Editing a nanobody against tRNA 2-thiouridine synthesizing protein A

The starting design is a 115-residue nanobody modelled against a helix and the neighbouring strands of tRNA 2-thiouridine synthesizing protein A from Thiomicrospira. All structures and outcomes here come from computed complexes, and none is measured.

Target sequence: MPPDQPHTLDLRGLKCPMPVIKTQQAARQLNHDCIMEVWVTDPAAERDLASWCRINKHQLLSVSPHDADKPQTSPQSWKIQLKLRQNNPTQHG

Starting design: QVQLVESGGALVQPGGSLRLSCAASGFTVSENSMRWYRQAPGKEREWVAGMTAFEGVPSYEDSVKGRFTISRDDARNTVYLQMNSLKPEDTAVYYCNVFLREEYWGQGTQVTVSS

Here is the predicted structure of the unmutated complex.
Amino acid sequence: MPPDQPHTLDLRGLKCPMPVIKTQQAARQLNHDCIMEVWVTDPAAERDLASWCRINKHQLLSVSPHDADKPQTSPQSWKIQLKLRQNNPTQHG
Amino acid sequence: QVQLVESGGALVQPGGSLRLSCAASGFTVSENSMRWYRQAPGKEREWVAGMTAFEGVPSYEDSVKGRFTISRDDARNTVYLQMNSLKPEDTAVYYCNVFLREEYWGQGTQVTVSS
């Protein structure tokens, strides 16, 4: 299984603390290191996810604008990439 | 009381280098996501680079990757943008940005890349 296939969460529209809660719930369903891509609009979500990654020893890889939602007047969307470090040994390794 | 002050903008030739500074006051740079934007004449302001809170992970817009480097000096509460291999399309006013309870911008610093 390639470790770099991202798992995408669309959390746009959710307000603090829901983006972190949903990210944590999704991470608990994964049993290996992987990349998760999270989409948010709450301006506080990036800092909250950065803190969550630091506490849980995950890696925050990047934060960039999410161009698929080019706004006319709507809030800026952000694409946040995380590397989950589940610290799980391989089942057969 | 929140203030961002950019400096370091200049006229340079293509291929040249500049280092921009964003001195911050009223908040702690290392505890917040810090961003650089730029705005060329007649165009919308566009994101250039960002650095995450705490661990300080850099990210870049595709056209500047490998040429620009964002960094910070936590003791001086200052963010930098090192710009190498400058091109005429990099000509813009560069702005430092943070979101606290609302969005804050500096006044900007002009970078001009021209023969």

Numbering is sequential along each chain, with no antibody scheme. In the binder's CDR1, Ser33 and Arg35 converge on target Glu46, while Glu31 meets target Arg47. In CDR2, Phe54 lies on the helix, and Thr52 and Ser59 face a strand. Phe99 in CDR3 covers target Pro43, and framework Trp47 rests on target Ser64, Pro65 and Trp78. Each variant is made from the baseline, the best design so far, and compared with it.

1. The edit is arginine 35 to leucine. Arg35 forms a salt bridge with target Glu46 and lies against target Trp78. The modelled interface deteriorates sharply, and the binder cannot be placed reliably. Leucine keeps some hydrocarbon surface but lacks arginine's charge and reach, which probably matter beside Glu46.

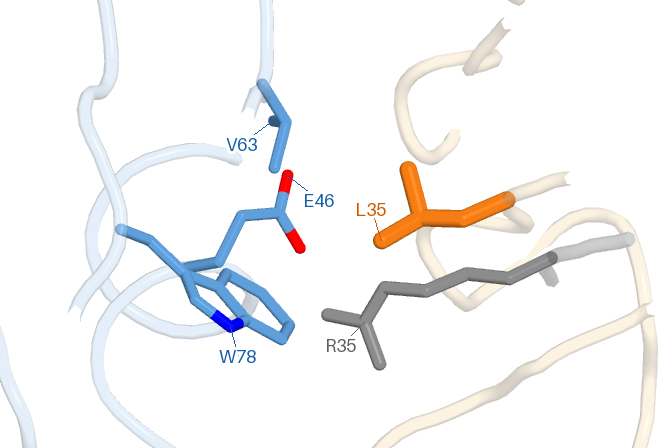
Arginine 35 to leucine near target Glu46, Val63 and Trp78, with the old side chain gray, the new one orange and target residues blue. These views use one predicted model apiece and draw its polar contacts as dashes; some don't hold up in repeat predictions, and the text doesn't count them.

2. This variant changes glutamate 31 to tyrosine, asparagine 32 to histidine and serine 59 to glycine. Glu31 makes a backbone hydrogen bond with target Arg47, which Asn32 only grazes, and Ser59 hydrogen-bonds to the backbone of target Val63. The result is a large deterioration of the modelled interface, with no dependable pose. Glycine removes the hydroxyl facing the strand, a plausible cost, though the CDR1 edits may also contribute.

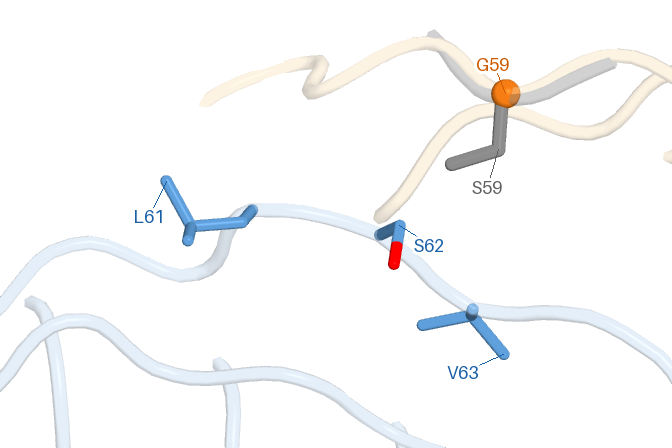
Serine 59 to glycine near target Leu61, Ser62 and Val63, overlaid on the baseline pose.

3. The single edit is threonine 52 to asparagine, at a position resting against target Leu60. The modelled interface deteriorates greatly. No trustworthy contacts emerge, but a longer, more polar amide may be hard to accommodate beside a nonpolar leucine.

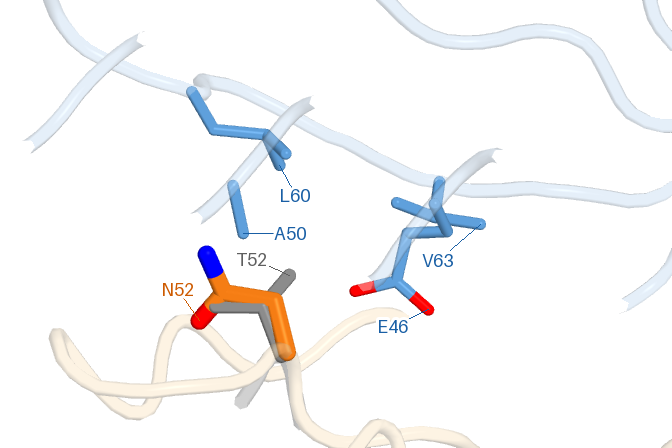
Threonine 52 to asparagine among target Glu46, Ala50, Leu60 and Val63.

4. The edits are serine 33 to alanine, arginine 35 to glutamine and proline 58 to glycine. Ser33 hydrogen-bonds to target Glu46, Arg35 pairs with the same carboxylate, and Pro58 has no lasting target contact. Together they make the modelled interface deteriorate severely, leaving the binder's placement uncertain. Glu46 probably suffers from losing both a hydroxyl and a countercharge, and glycine may also loosen CDR2.

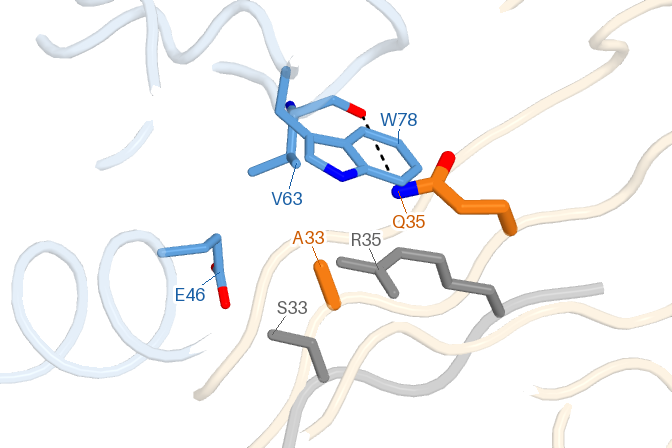
Arginine 35 to glutamine and serine 33 to alanine near target Glu46, Val63 and Trp78.

5. This variant takes phenylalanine 54 to tyrosine, valine 57 to isoleucine and phenylalanine 99 to tyrosine. Phe54 lies over target Ala50, Ser51 and Arg54, Val57 skims target Leu60 and Leu61, and Phe99 covers target Pro43. The modelled interface deteriorates. Those contacts all persist, while Tyr99 adds target Ala44 and Thr52 adds target Val63, so the contacts do not explain the decline.

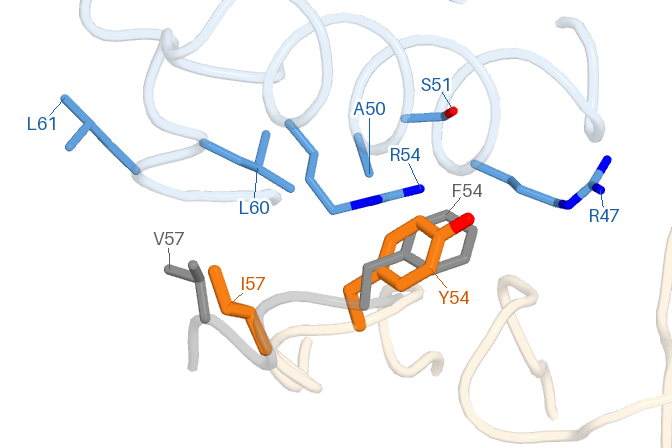
Phenylalanine 54 to tyrosine and valine 57 to isoleucine near target Ala50, Ser51, Arg54, Leu60 and Leu61.

6. Next come serine 33 to tyrosine, arginine 35 to asparagine and phenylalanine 54 to valine. Ser33 and Arg35 hold target Glu46, and Phe54 covers the helix around target Ala50. A steep deterioration of the modelled interface follows, and no convincing pose is found. Crowding at position 33, lost charge at 35 and reduced helix coverage at 54 are all possible causes.

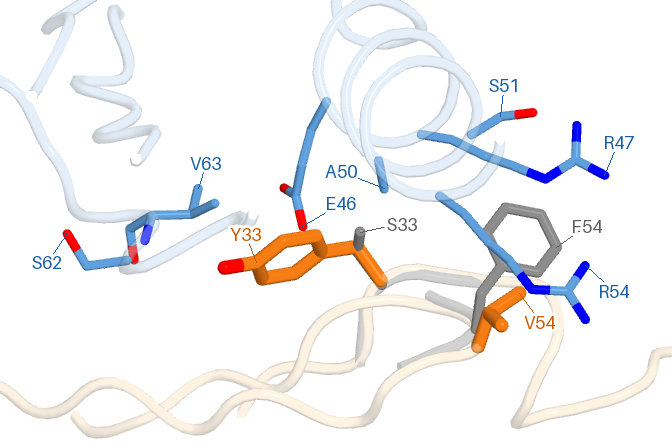
Serine 33 to tyrosine and phenylalanine 54 to valine near target Glu46, Ala50 and Arg54, overlaid on the baseline pose.

7. The edit is serine 33 to glycine. Ser33 sits against target Glu46 and hydrogen-bonds to it. The modelled interface improves, and this variant becomes the baseline. Gly33 hardly reaches Glu46, but Thr52 now contacts target Val63. Removing the side chain may let the binder settle closer to the strand, and the serine's hydrogen bond appears dispensable here.

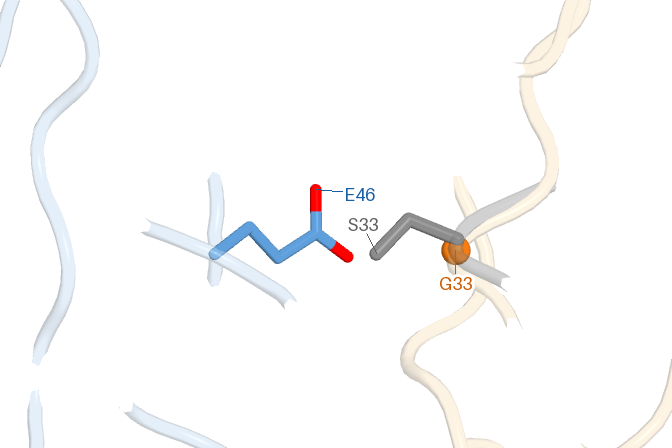
Serine 33 to glycine beside target Glu46.

8. The variant combines arginine 35 to serine, phenylalanine 54 to serine and valine 57 to isoleucine. Arg35 engages target Glu46 and Trp78, Phe54 covers the target helix, and Val57 now rests on target Leu61. Here the modelled interface deteriorates heavily, with no reliable docking. The small serines probably leave Glu46 without its countercharge and the helix poorly covered.

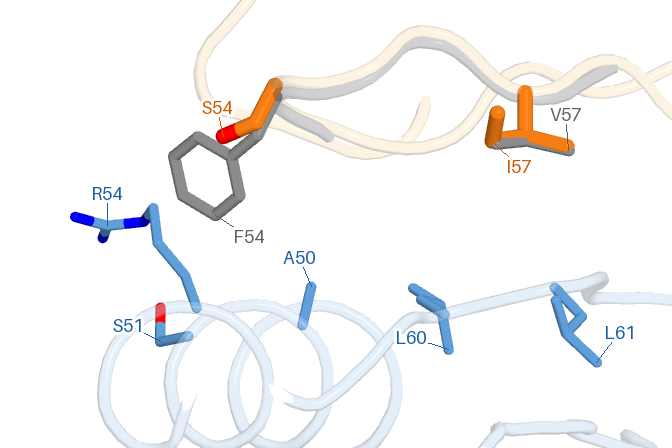
Phenylalanine 54 to serine and valine 57 to isoleucine near target Ala50, Arg54 and Leu61, overlaid on the baseline pose.

9. The edits are glycine 33 to serine, threonine 52 to serine and glutamate 103 to asparagine. Gly33 grazes target Glu46, Thr52 leans on target Leu60 and Val63, and Glu103 has no consistent partner. With these edits the modelled interface improves, and all three enter the baseline. Ser33 regains its hydrogen bond and packing with Glu46. Ser52 only brushes Glu46 and Leu60, while Val57 now lies against Leu60. A smaller residue at 52 may allow helix and strand contacts to coexist, but no edit is isolated.

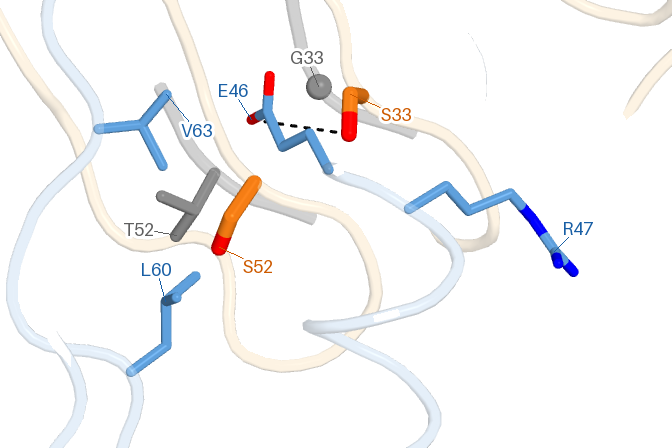
Threonine 52 to serine and glycine 33 to serine near target Glu46, Arg47, Leu60 and Val63.

10. This variant changes glutamate 31 to tryptophan, serine 33 to aspartate and arginine 35 to alanine. Glu31 has its backbone hydrogen bond with target Arg47, and the other two engage target Glu46. The modelled interface deteriorates drastically, and the pose is unresolved. Placing an acid beside Glu46 while removing the positive charge probably creates repulsion.

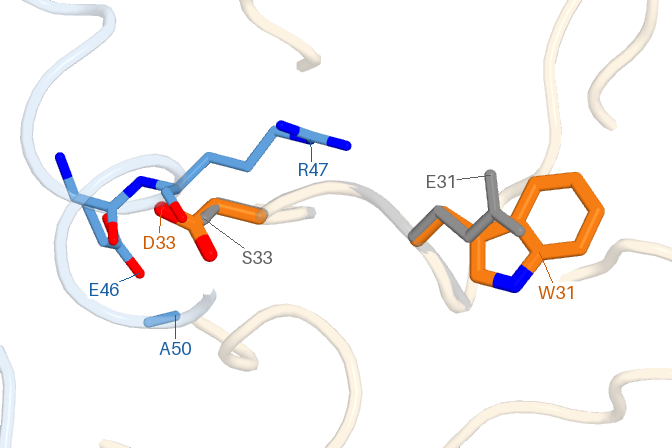
Glutamate 31 to tryptophan and serine 33 to aspartate near target Glu46, Arg47 and Ala50, overlaid on the baseline pose.

11. The edits are glutamate 31 to threonine, arginine 35 to proline and phenylalanine 99 to tryptophan. Glu31 meets target Arg47, Arg35 meets target Glu46 and Trp78, and Phe99 covers target Pro43 and Ala44. Relative to the baseline, the modelled interface deteriorates. Trp99 keeps the same partners, but Thr31 only skims Arg47, Pro35 makes no stable contact, and Ser33 loses its packing against Glu46. The weakened CDR1 contacts are the likely cause, although a pose survives here without Arg35.

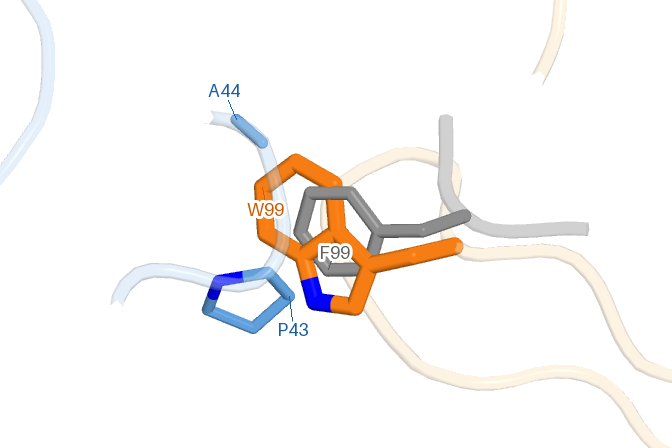
Phenylalanine 99 to tryptophan beside target Pro43 and Ala44.

12. The lone edit is alanine 53 to proline, where the alanine lightly touches target Arg47 and Ala50. The modelled interface deteriorates. Pro53 presses against target Glu46, Arg47 and Ala50, while Ser52 gains packing with target Leu60 and Val57 with target Leu61. These added contacts do not account for the result. Proline may strain the loop or crowd Glu46.

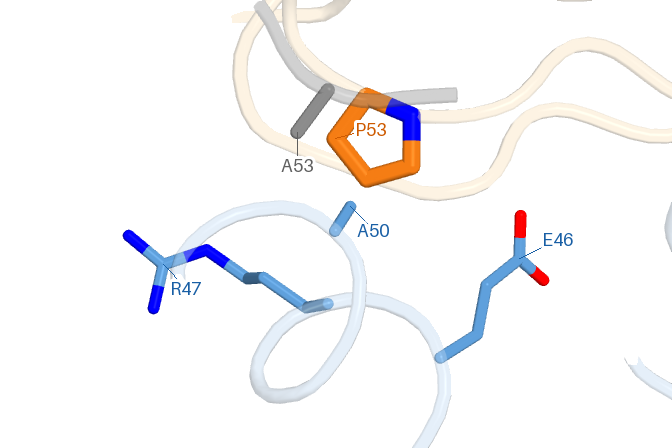
Alanine 53 to proline beside target Glu46, Arg47 and Ala50.

13. The current baseline receives phenylalanine 54 to tyrosine, valine 57 to isoleucine and phenylalanine 99 to tyrosine. Phe54 now spans target Arg47, Ala50, Ser51 and Arg54, Val57 touches target Leu60, and Phe99 covers target Pro43 and Ala44. As in variant 5, the modelled interface deteriorates. Tyr54 loses the contact with Arg47, and the rest remain. The added hydroxyls may be costly to bury without hydrogen-bond partners, though isoleucine could also be responsible.

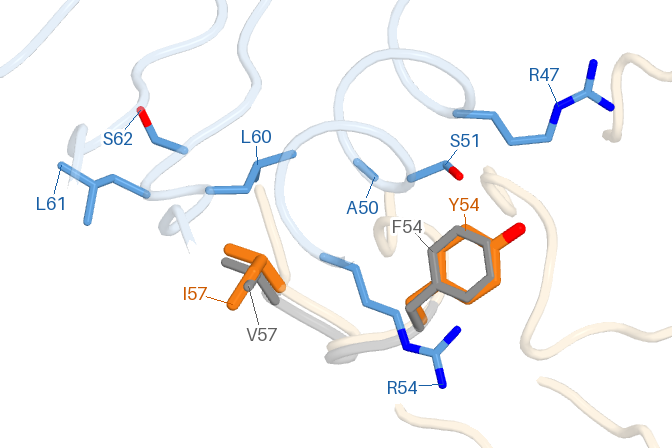
Phenylalanine 54 to tyrosine and valine 57 to isoleucine near target Arg47, Ala50, Ser51, Arg54 and Leu60.

14. The variant carries serine 33 to threonine, serine 52 to valine and alanine 53 to arginine. Ser33 bonds to target Glu46, Ser52 brushes target Glu46 and Leu60, and Ala53 brushes target Arg47 and Ala50. Deterioration of the modelled interface is severe, with no credible placement. Each side chain grows in what seems a tight space, and Arg53 may also repel target Arg47.

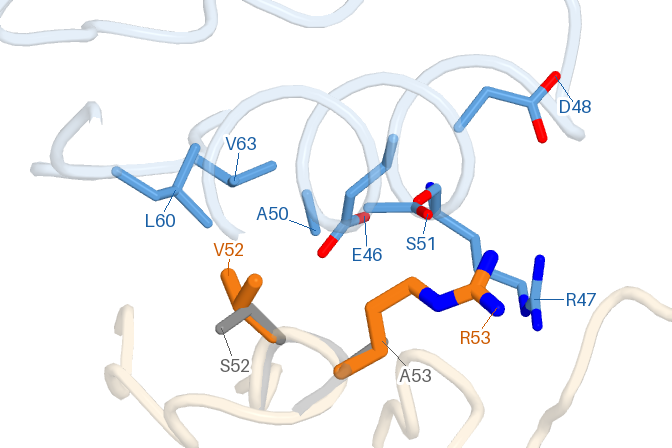
Alanine 53 to arginine and serine 52 to valine near target Glu46, Arg47, Ala50 and Leu60, overlaid on the baseline pose.

15. The edits are serine 52 to proline, serine 59 to alanine and phenylalanine 99 to leucine. Ser52 grazes target Glu46 and Leu60, Ser59 bonds to the backbone of target Val63, and Phe99 rests on target Pro43 and Ala44. The modelled interface deteriorates sharply, and its geometry is uncertain. As in variant 2, the hydroxyl at 59 is gone, but proline could also distort CDR2. The effect of Leu99 cannot be separated.

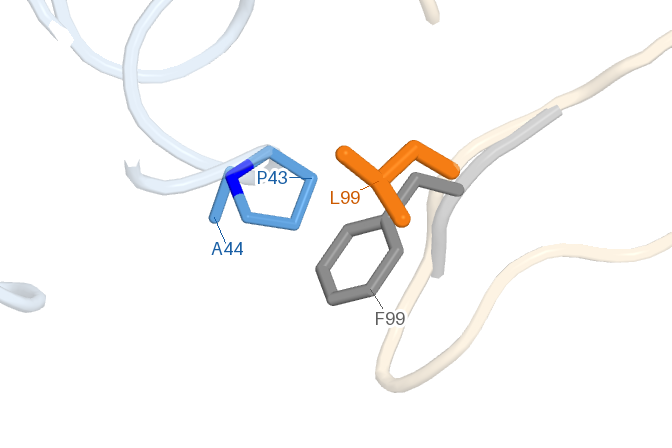
Phenylalanine 99 to leucine near target Pro43 and Ala44, overlaid on the baseline pose.

16. This variant takes arginine 35 to glycine, serine 52 to aspartate and valine 57 to leucine. Arg35 pairs with target Glu46, Ser52 lies just within reach of it, and Val57 contacts target Leu60. The modelled interface deteriorates by a wide margin, yielding no dependable pose. As in variant 10, Glu46 loses a positive partner and gains an acidic neighbour, probably an unfavorable exchange.

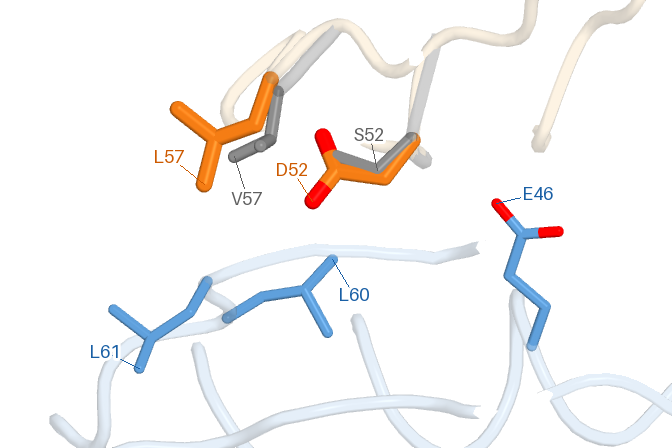
Serine 52 to aspartate and valine 57 to leucine near target Glu46, Leu60 and Leu61, overlaid on the baseline pose.

17. The edits are serine 33 to glycine, arginine 35 to asparagine and serine 59 to tyrosine. Ser33 and Arg35 engage target Glu46, and Ser59 bonds to target Val63. A large deterioration of the modelled interface results, without a clear pose. Since Gly33 alone helps in variant 7, albeit on another baseline, the lost salt bridge and the bulky ring at 59 are likelier causes.

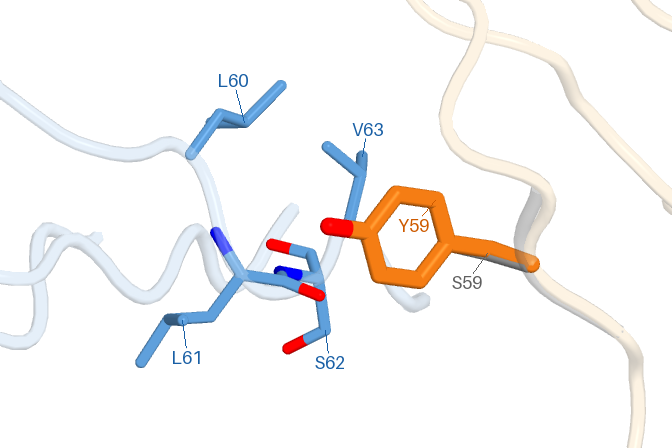
Serine 59 to tyrosine near target Leu60, Leu61, Ser62 and Val63, overlaid on the baseline pose.

18. The variant combines phenylalanine 54 to leucine, phenylalanine 99 to arginine and glutamate 102 to arginine. Phe54 covers target Arg47, Ala50, Ser51 and Arg54, Phe99 covers target Pro43 and Ala44, and Glu102 has no persistent contact. The modelled interface improves, and these edits join the baseline. Leu54 keeps the helix contacts except Arg54, while Arg99 stays against Pro43 and hydrogen-bonds to the backbone of target Thr41. Arg102 finds no steady partner. Val57 gains target Leu61, and Ser33 loses its packing against target Glu46. The new hydrogen bond is a plausible source of the gain, but no variant tests it alone.

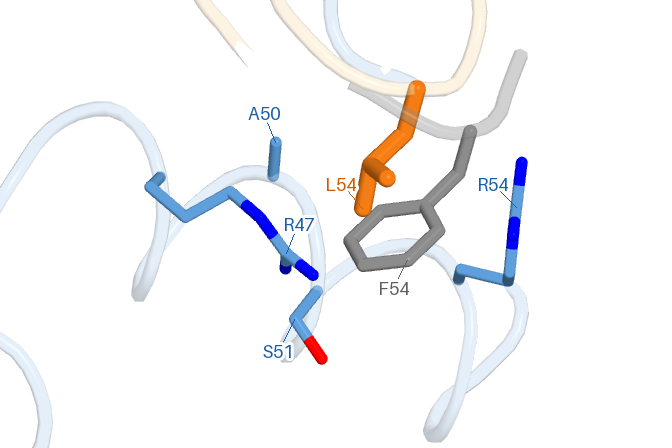
Phenylalanine 54 to leucine beside target Arg47, Ala50, Ser51 and Arg54.

The best design overall is variant 18: QVQLVESGGALVQPGGSLRLSCAASGFTVSENSMRWYRQAPGKEREWVAGMSALEGVPSYEDSVKGRFTISRDDARNTVYLQMNSLKPEDTAVYYCNVRLRRNYWGQGTQVTVSS

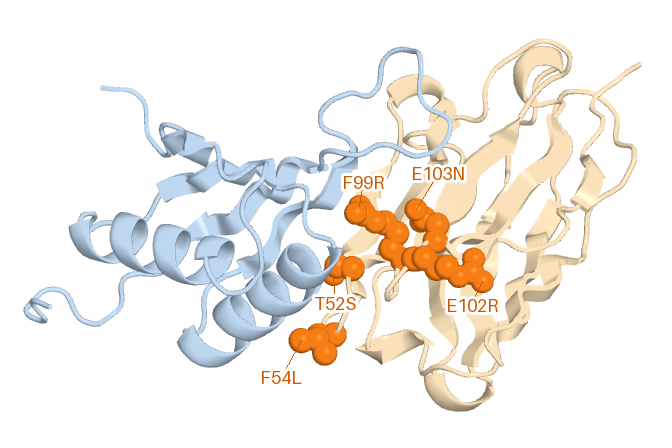
The whole final complex, with the target pale blue, the binder pale orange and side chains that differ from the start as orange spheres.

This design carries Ser52, Leu54, Arg99, Arg102 and Asn103, with position 33 restored to serine. Its modelled interface improves greatly over the start, although the prediction is only moderately confident. In this model, binder Glu55 also forms a salt bridge with target Arg54, and Asn103 hydrogen-bonds to target Ser74. Framework Tyr37 and Glu44 rest on target Pro75 and Pro71, respectively.

The predictions favor a binder that meets target Glu46 and Trp78 with the long, positive side chain of Arg35, since every variant replacing it fares worse. Nearby they favor small residues: serine or glycine at 33, serine or threonine at 52, and alanine at 53. Along the target strands, the best design keeps the Ser59 hydroxyl for backbone hydrogen bonding, with nonpolar packing from Val57 and the unedited Trp47. On the helix, the predictions favor leucine or phenylalanine at 54, and a residue at 99 that covers target Pro43, with arginine also reaching the adjacent backbone. They disfavor asparagine at 52 and proline at 53. On the weaker evidence of combined edits, they also disfavor acids or added bulk beside target Glu46, replacement of Ser59, and tyrosines at 54 and 99 together with isoleucine at 57.